Designing a minibinder for Emiliania huxleyi peptidylprolyl isomerase

Target sequence: GLTKRVVRAGTGECPSEGQSVEVHYTGSLADGSVFDSSRSRGKPIDFTLGMGEVIPGWDLGVSSMQVGEAAVLTIPPEFGYGSSGAGPIPPNATLTFEVELVS

Starting binder sequence: QLKLKKEFAREIKIIQAIILYFSAEQLAKILSKEGLKKIKKLYKPHYEYVKKKRKNGNSIIIFYFEAIFKKFEEIEKLLNQ

Modelled complex:
């Protein structure tokens, strides 16, 4: 299922639904290949938490993180891109995201 | 602007999960052309956002909405046959 492994602890409260957050991430497939990274673009992405702007595994996973926390999210397809896939992401893919909640 | 209406966030997230979980063939059995048209209209601002941002790089947001839009196209194709 959906799991989170903390790599570096953050501080303070977790962000609330409706709050804008900034996240650095690197996403990879089961074979270890990287399909996307905000770090290669040089800036985090921002989105409004809990509003369905990102895959469900992210809305759930990031909601459990404190600012400054780094974690690895393992996201099964039902919390990811499902049977559809997306671009470099094949159907029914389990995804690994190294994520950092920047603010 | 990349926001769906806040007051319907739970319902919208459920719709998106259903859209991606089930196949286009399954969804074409429960959606009408009018129903799909109404859902697609909700995503009109997101179509414009994705169109503009795709050329400047990808993101988990872009991938998510492109997956949803691709499913809409697949369902629509089946409904038109």
């Amino acid at each position: 299922g959906l799991t989170k492994r903390v790599v570096r602890a953050g501080t303070g409260e977790c962000p609330s639904e409706g709050q804008s957050v900034e996240v650095h991430y690197t996403g990879s497939l089961a074979d270890g290949s990287v399909f996307d990274s905000s770090r290669s673009r040089g800036k985090p992405i921002d989105f409004t938490l809990g509003m369905g702007e990102v895959i469900p595994g992210w809305d759930l996973g990031v909601s459990s993180m404190q600012v400054g926390e780094a974690a690895v999210l393992t996201i099964p397809p039902e919390f990811g891109y499902g049977s559809s896939g997306a671009g470099p992401i094949p159907p029914n893919a389990t995804l690994t995201f190294e994520v950092e909640l920047v603010s | 602007q990349l926001k769906l209406k806040k007051e319907f966030a739970r319902e919208i997230k459920i719709i998106q999960a259903i859209i991606l979980y089930f196949s286009a063939e399954q969804l074409a059995k429960i959606l009408s052309k009018e129903g799909l048209k109404k859902i697609k209209k909700l995503y009109k601002p997101h179509y414009e956002y994705v169109k503009k941002k795709r050329k400047n790089g990808n993101s988990i947001i872009i991938f998510y909405f492109e997956a949803i839009f691709k499913k809409f196209e697949e369902i629509e194709k089946l409904l038109n046959q």

All structures and outcomes here are computed predictions, and none has been confirmed by experiment.

1. Is the A9I+L20K+I60P+Y64N variant a stronger binder? Prediction: no, far weaker. The variant has no reliable docked pose. In the parent sequence, I60 sits among target aromatics Y25, W58, Y81 and F97, while Y64 covers target V54, I55, P56 and Y81. Proline can disrupt a helix and asparagine offers little nonpolar surface, so these two edits are plausible causes, though neither is tested alone.

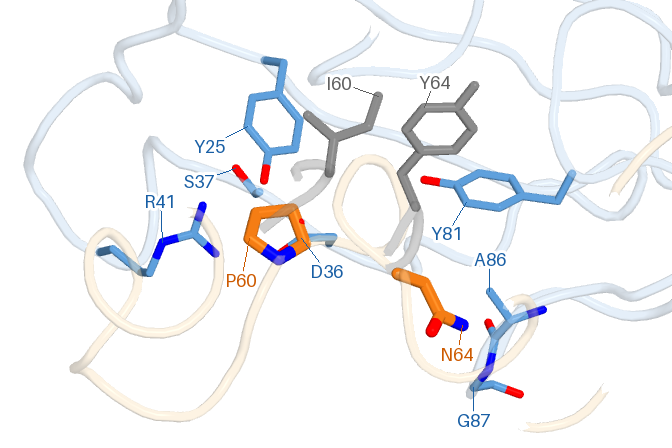
I60P+Y64N overlaid on the parent pose near target Y25 and Y81, with old side chains gray, new ones orange and target residues blue. Dashes in these pictures mark polar contacts in a single prediction; the text follows the consensus of the predictions, so the two can differ.

2. Would ordering L20N+N58Q+A67Y give a better binder than the parent sequence? Prediction: no, an equivalent one. Binder position 20 trades a backbone hydrogen bond with target S83 for bonds to the backbone of target E78 and G80. Q58 reaches target I45, and Y67 lies against target Y81, G82 and S84. Binder K13 and F65 lose some packing, which may offset these gains.

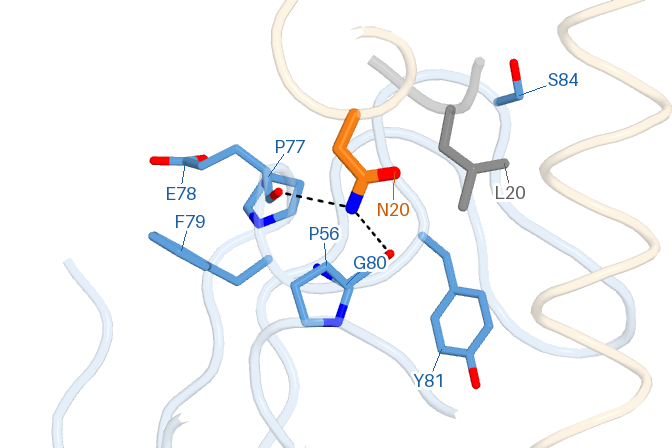
L20N near target E78, G80 and Y81.

3. What does K6G+L20S+S59L+F63W do to affinity for the target? Prediction: affinity increases. Binder F63, in helix 4, touches target D36, Y81 and P88; the broader tryptophan ring keeps these and adds F35, A86 and G87. G6, S20 and L59 make little or no contact, so W63 is the likeliest contributor, although binder V50, R54 and A67 also gain packing. All four edits enter the parent sequence.

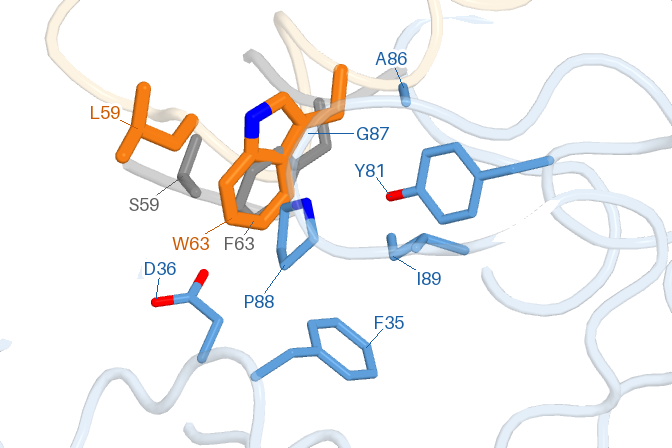
F63W+S59L near target F35, D36, Y81 and P88.

4. Could K53L+F65W+E66Q+A67K give the binder a tighter hold? Prediction: no, a much looser hold. The model cannot place this variant with confidence. Leucine cannot reproduce binder K53's hydrogen bond to target T48 or its salt bridge with target E53. A67K also puts a long, charged side chain where alanine rests against target Y81. Either could matter, as could the edits at binder 65 and 66, which previously only grazed the target.

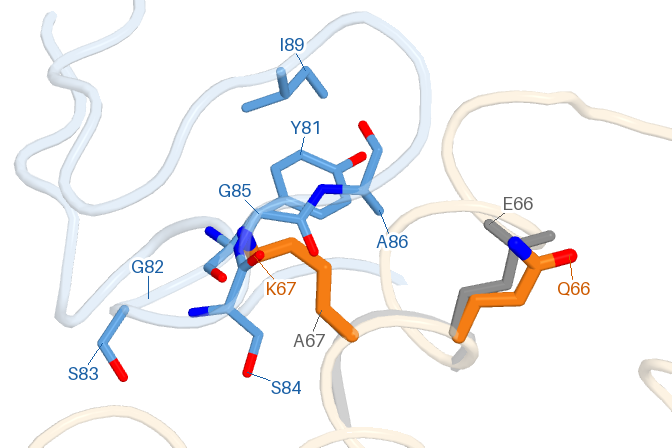
A67K+E66Q overlaid on the parent pose near target Y81, S84 and A86.

5. Would swapping the parent sequence for S20L+I60N+W63L improve our hit? Prediction: no, a setback. Binder L20 gains contact with target P56 and Y81, but L63 lets go of target F35, D36 and G87. N60 hydrogen bonds to target Y81 and still touches W58, while losing Y25, F35 and F97. A polar amide is probably a poor substitute for isoleucine among these rings.

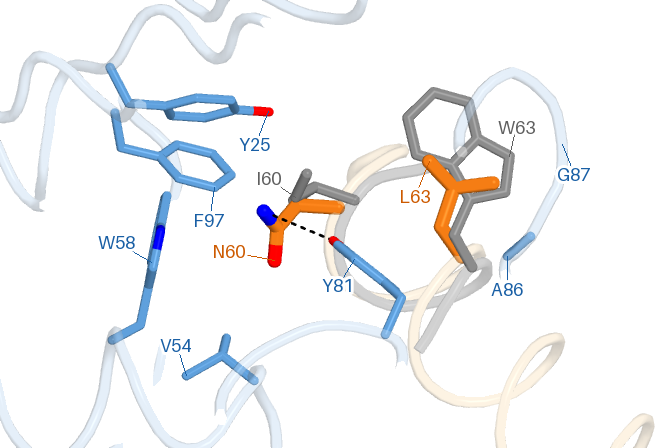
I60N+W63L near target Y25, W58, Y81 and F97.

6. Is the I60N+Y64L variant a stronger binder? Prediction: no, it is weaker. Binder N60 again hydrogen bonds to target Y81, this time losing all of isoleucine's packing in the aromatic pocket. L64 keeps target V54 and I55 but gives up P56 and Y81. Both designs with N60 fall behind, which suggests that an added hydrogen bond does not repay the lost nonpolar contact.

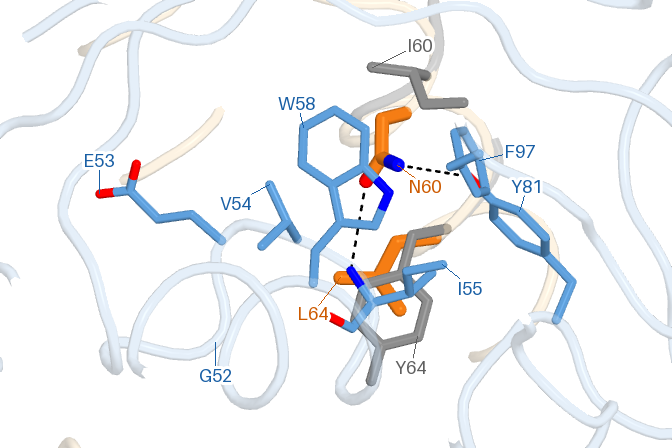
I60N+Y64L near target V54, I55, W58 and Y81.

7. Would ordering V50T+F65W+A67L+K70Y give a better binder? Prediction: no, a far worse one. No dependable pose emerges. In the parent sequence, binder V50 leans on target E53, A67 on target Y81 and K70 on target S84. As in trial 4, positions 65 and 67 change together, making both suspects. Bulk at 67 is an incomplete explanation, since tyrosine is accommodated there in trial 2.

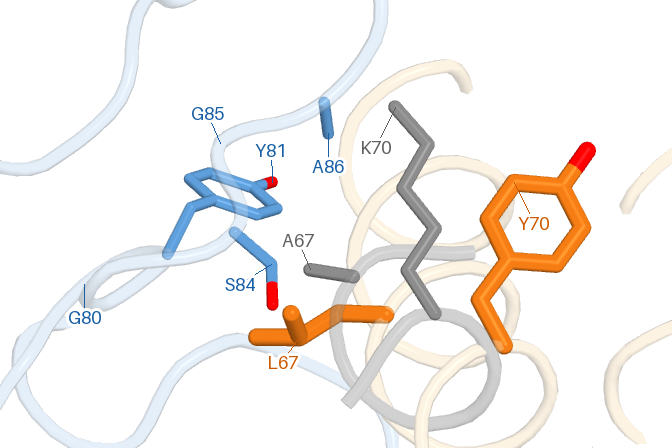
A67L+K70Y near target Y81, S84 and A86.

8. What does R54Q+I61K+W63Y+E66M do to affinity? Prediction: affinity decreases. Binder R54 forms salt bridges with target D46 and E53, which neutral glutamine only brushes. K61 supplies its own bridge to target E53 but loses isoleucine's contact with target I45. Y63 keeps target Y81 and P88 and adds I89, yet leaves F35, D36, A86 and G87; M66 stays marginal. The lost charge pairing and reduced ring coverage may both contribute.

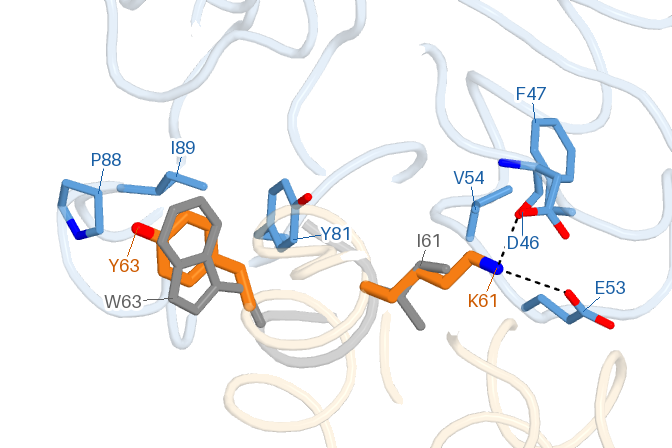
W63Y+I61K near target D46, E53, Y81 and P88.

9. Could G6K+L59P+W63L tighten the hold? Prediction: no, the hold stays similar. Binder K6 and P59 only skim the target, and L63 retains just target A86. The binder also shifts, bringing its Y49 against target E53 and its K53 against target D46. This repositioning may compensate for the smaller side chain, so tryptophan at 63 does not appear indispensable.

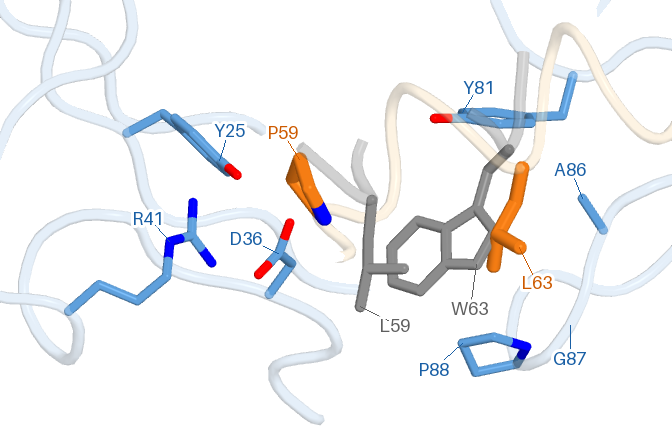
W63L+L59P near target D36, Y81, A86 and P88.

10. Would swapping to S20L+Y64L improve our hit? Prediction: yes, an improvement. Binder L64 holds target V54 and I55, releasing P56 and Y81. L20, in helix 1, covers those released residues along with target E78, which serine only grazed. The leucines seem to share the surface well, and binder K71 and E74 gain hydrogen bonds to target S83 and S84. Each edit has appeared in a losing design alongside I60N, further implicating that asparagine. Both join the parent sequence.

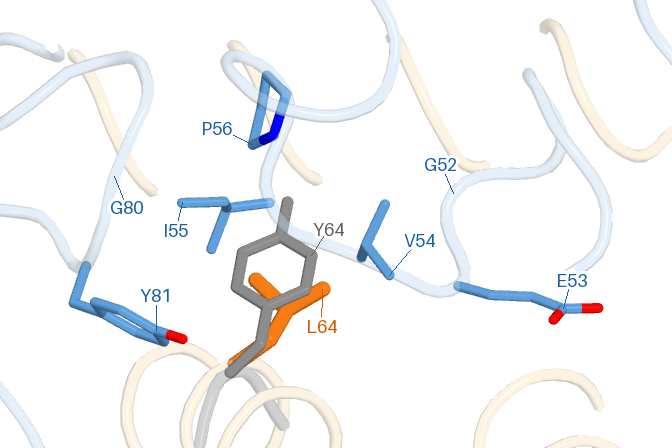
Y64L near target V54, I55, P56 and Y81.

11. Is the I12V+A67V variant a stronger binder? Prediction: no, it binds about as well. Binder position 12 loses a faint contact with target M51, and V67 meets target Y81 just as alanine does. The hydrogen bonds from binder K71 and E74 to target S83 and S84 disappear without an evident penalty, suggesting they contribute little.

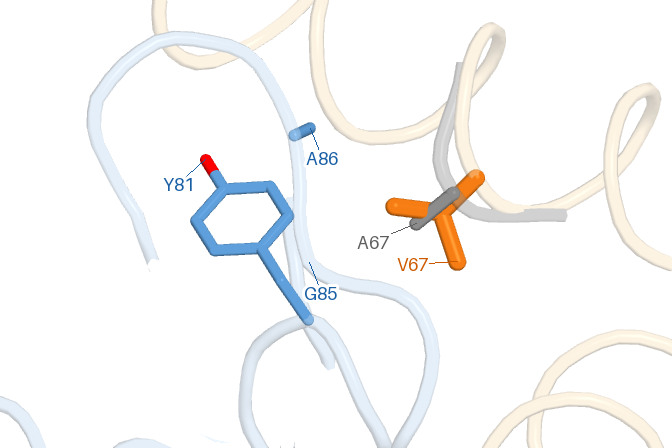
A67V near target Y81, G85 and A86.

12. Would ordering K13H+N58H+L59V+E74D give a better binder? Prediction: no, a worse one. Binder K13 forms a salt bridge with target E17 and a hydrogen bond to the backbone of target G50. Histidine, shorter and mostly uncharged, loses both and lies against target D59. H58 preserves contact with target I45, V59 is peripheral, and D74 drops the bond to target S84. Because that bond seems expendable in trial 11, K13H is the leading suspect.

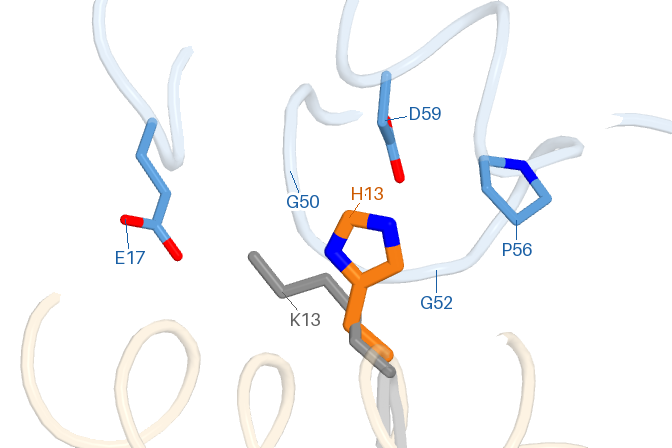
K13H near target E17, G50 and D59.

13. What does W63I+F65Y+A67Q do to affinity? Prediction: affinity decreases sharply. Of tryptophan's partners, binder I63 keeps only target Y81. Y65 has no lasting contact, while Q67 touches target Y81 and A86. The pose shifts, and binder R54, N58 and I60 lose packing against target D46, I45 and Y25, respectively. Since trial 9 tolerates a smaller residue at 63, the damage may come from this wider displacement.

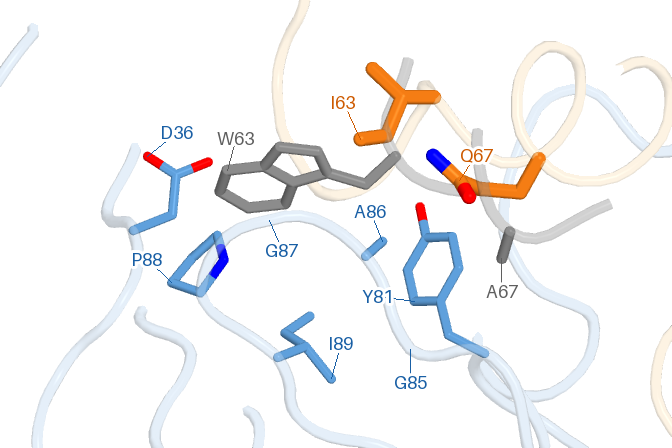
W63I+A67Q near target Y81, A86 and P88.

14. Could G6K+K51R+K71A tighten the hold? Prediction: yes, a tighter hold. Binder K6 lightly touches target E17, position 51 makes no stable contact with either side chain, and A71 gives up lysine's hydrogen bond to target S83. Binder E74 also loses its bond to target S84. These contacts do not explain the gain, though replacing glycine may steady helix 1. All three edits pass into the parent sequence.

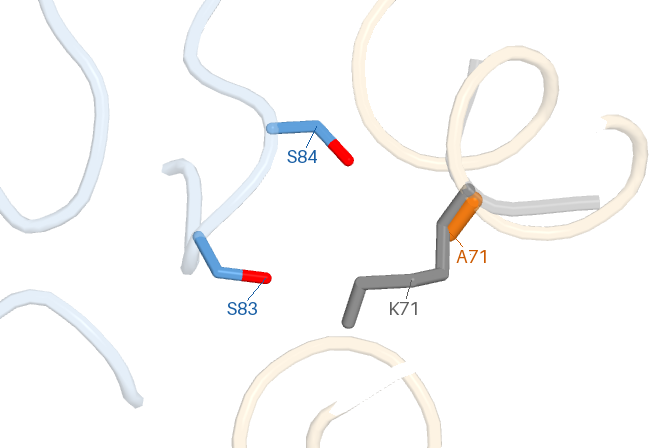
K71A near target S83 and S84.

15. Would swapping to A9L+Q16A+A67L improve our hit? Prediction: no, a major setback. The complex has no trustworthy pose. In the parent sequence, binder A9 rests against target M51, A67 against target Y81, and Q16 skims target G52 and V54. Leucine may fit poorly at either alanine site: trial 1 also enlarges position 9 and trial 7 also carries A67L, both with large losses. Neither edit is isolated.

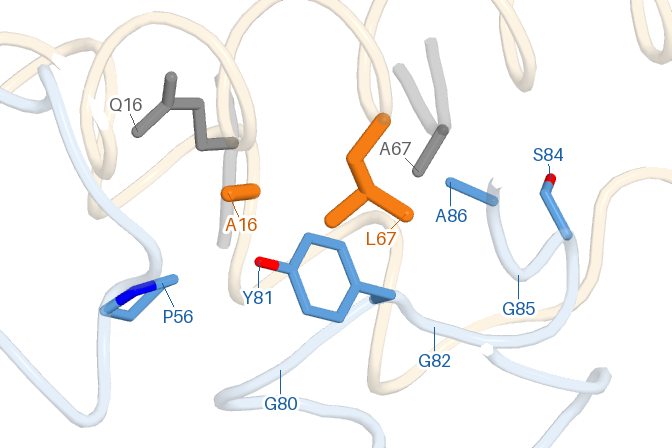
A67L+Q16A overlaid on the parent pose near target P56, Y81 and S84.

16. Is the K5R+L59P+E74K variant a stronger binder? Prediction: no, it binds about as well. Binder R5 grazes target M51 as lysine does, K74 just reaches target S83 and S84, and P59 gains contact with target D36. Binder I61 loses target I45. These look like small exchanges at the rim, and proline is again tolerated at 59, perhaps because it lies at the start of helix 4.

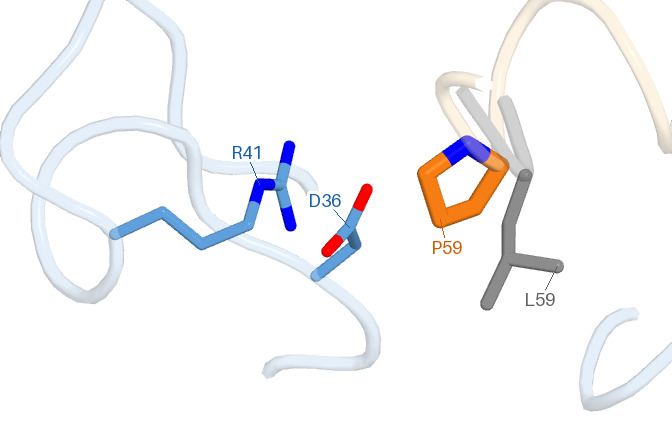
L59P near target D36 and R41.

The best design is the trial 14 variant, predicted to bind far better than the start. Its net edits are K51R+S59L+F63W+Y64L+K71A, with K6 and L20 restored.

Final binder sequence: QLKLKKEFAREIKIIQAIILYFSAEQLAKILSKEGLKKIKKLYKPHYEYVRKKRKNGNLIIIWLFEAIFKAFEEIEKLLNQ

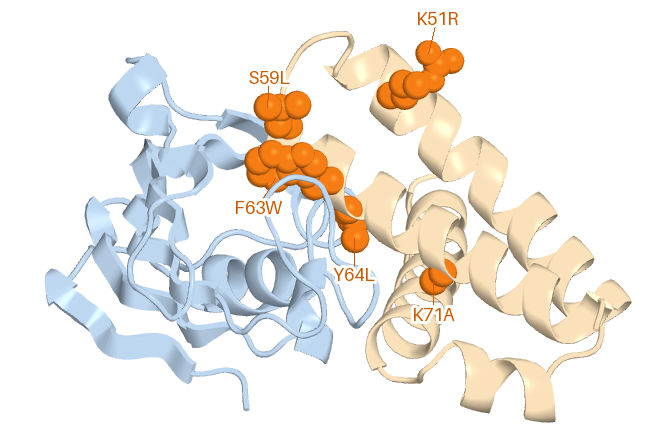
The final complex, with the target pale blue, the binder pale orange and side chains that differ from the start as orange spheres.

The predictions favor a nonpolar core on binder helix 4. Isoleucine at 60 fits among target Y25, W58 and F97, and isoleucine at 61 meets target I45 and V54. Tryptophan at 63 gives the broadest coverage, spanning target F35, D36, Y81 and the A86 to P88 loop, although one shifted design manages with leucine. Leucines at binder 20 and 64 together cover target V54, I55, P56 and Y81, while alanine or valine suits binder 67 beside target Y81.

Around this core, the predictions favor long, positive binder side chains: K13 for target E17, K53 for target E53, and R54 for target D46 and E53. They disfavor designs that remove these charges, put asparagine or proline at binder 60, enlarge binder 9 or 65, or place leucine, lysine or glutamine at binder 67. Each of these warnings comes from combined edits, so the blame for any single one remains an inference.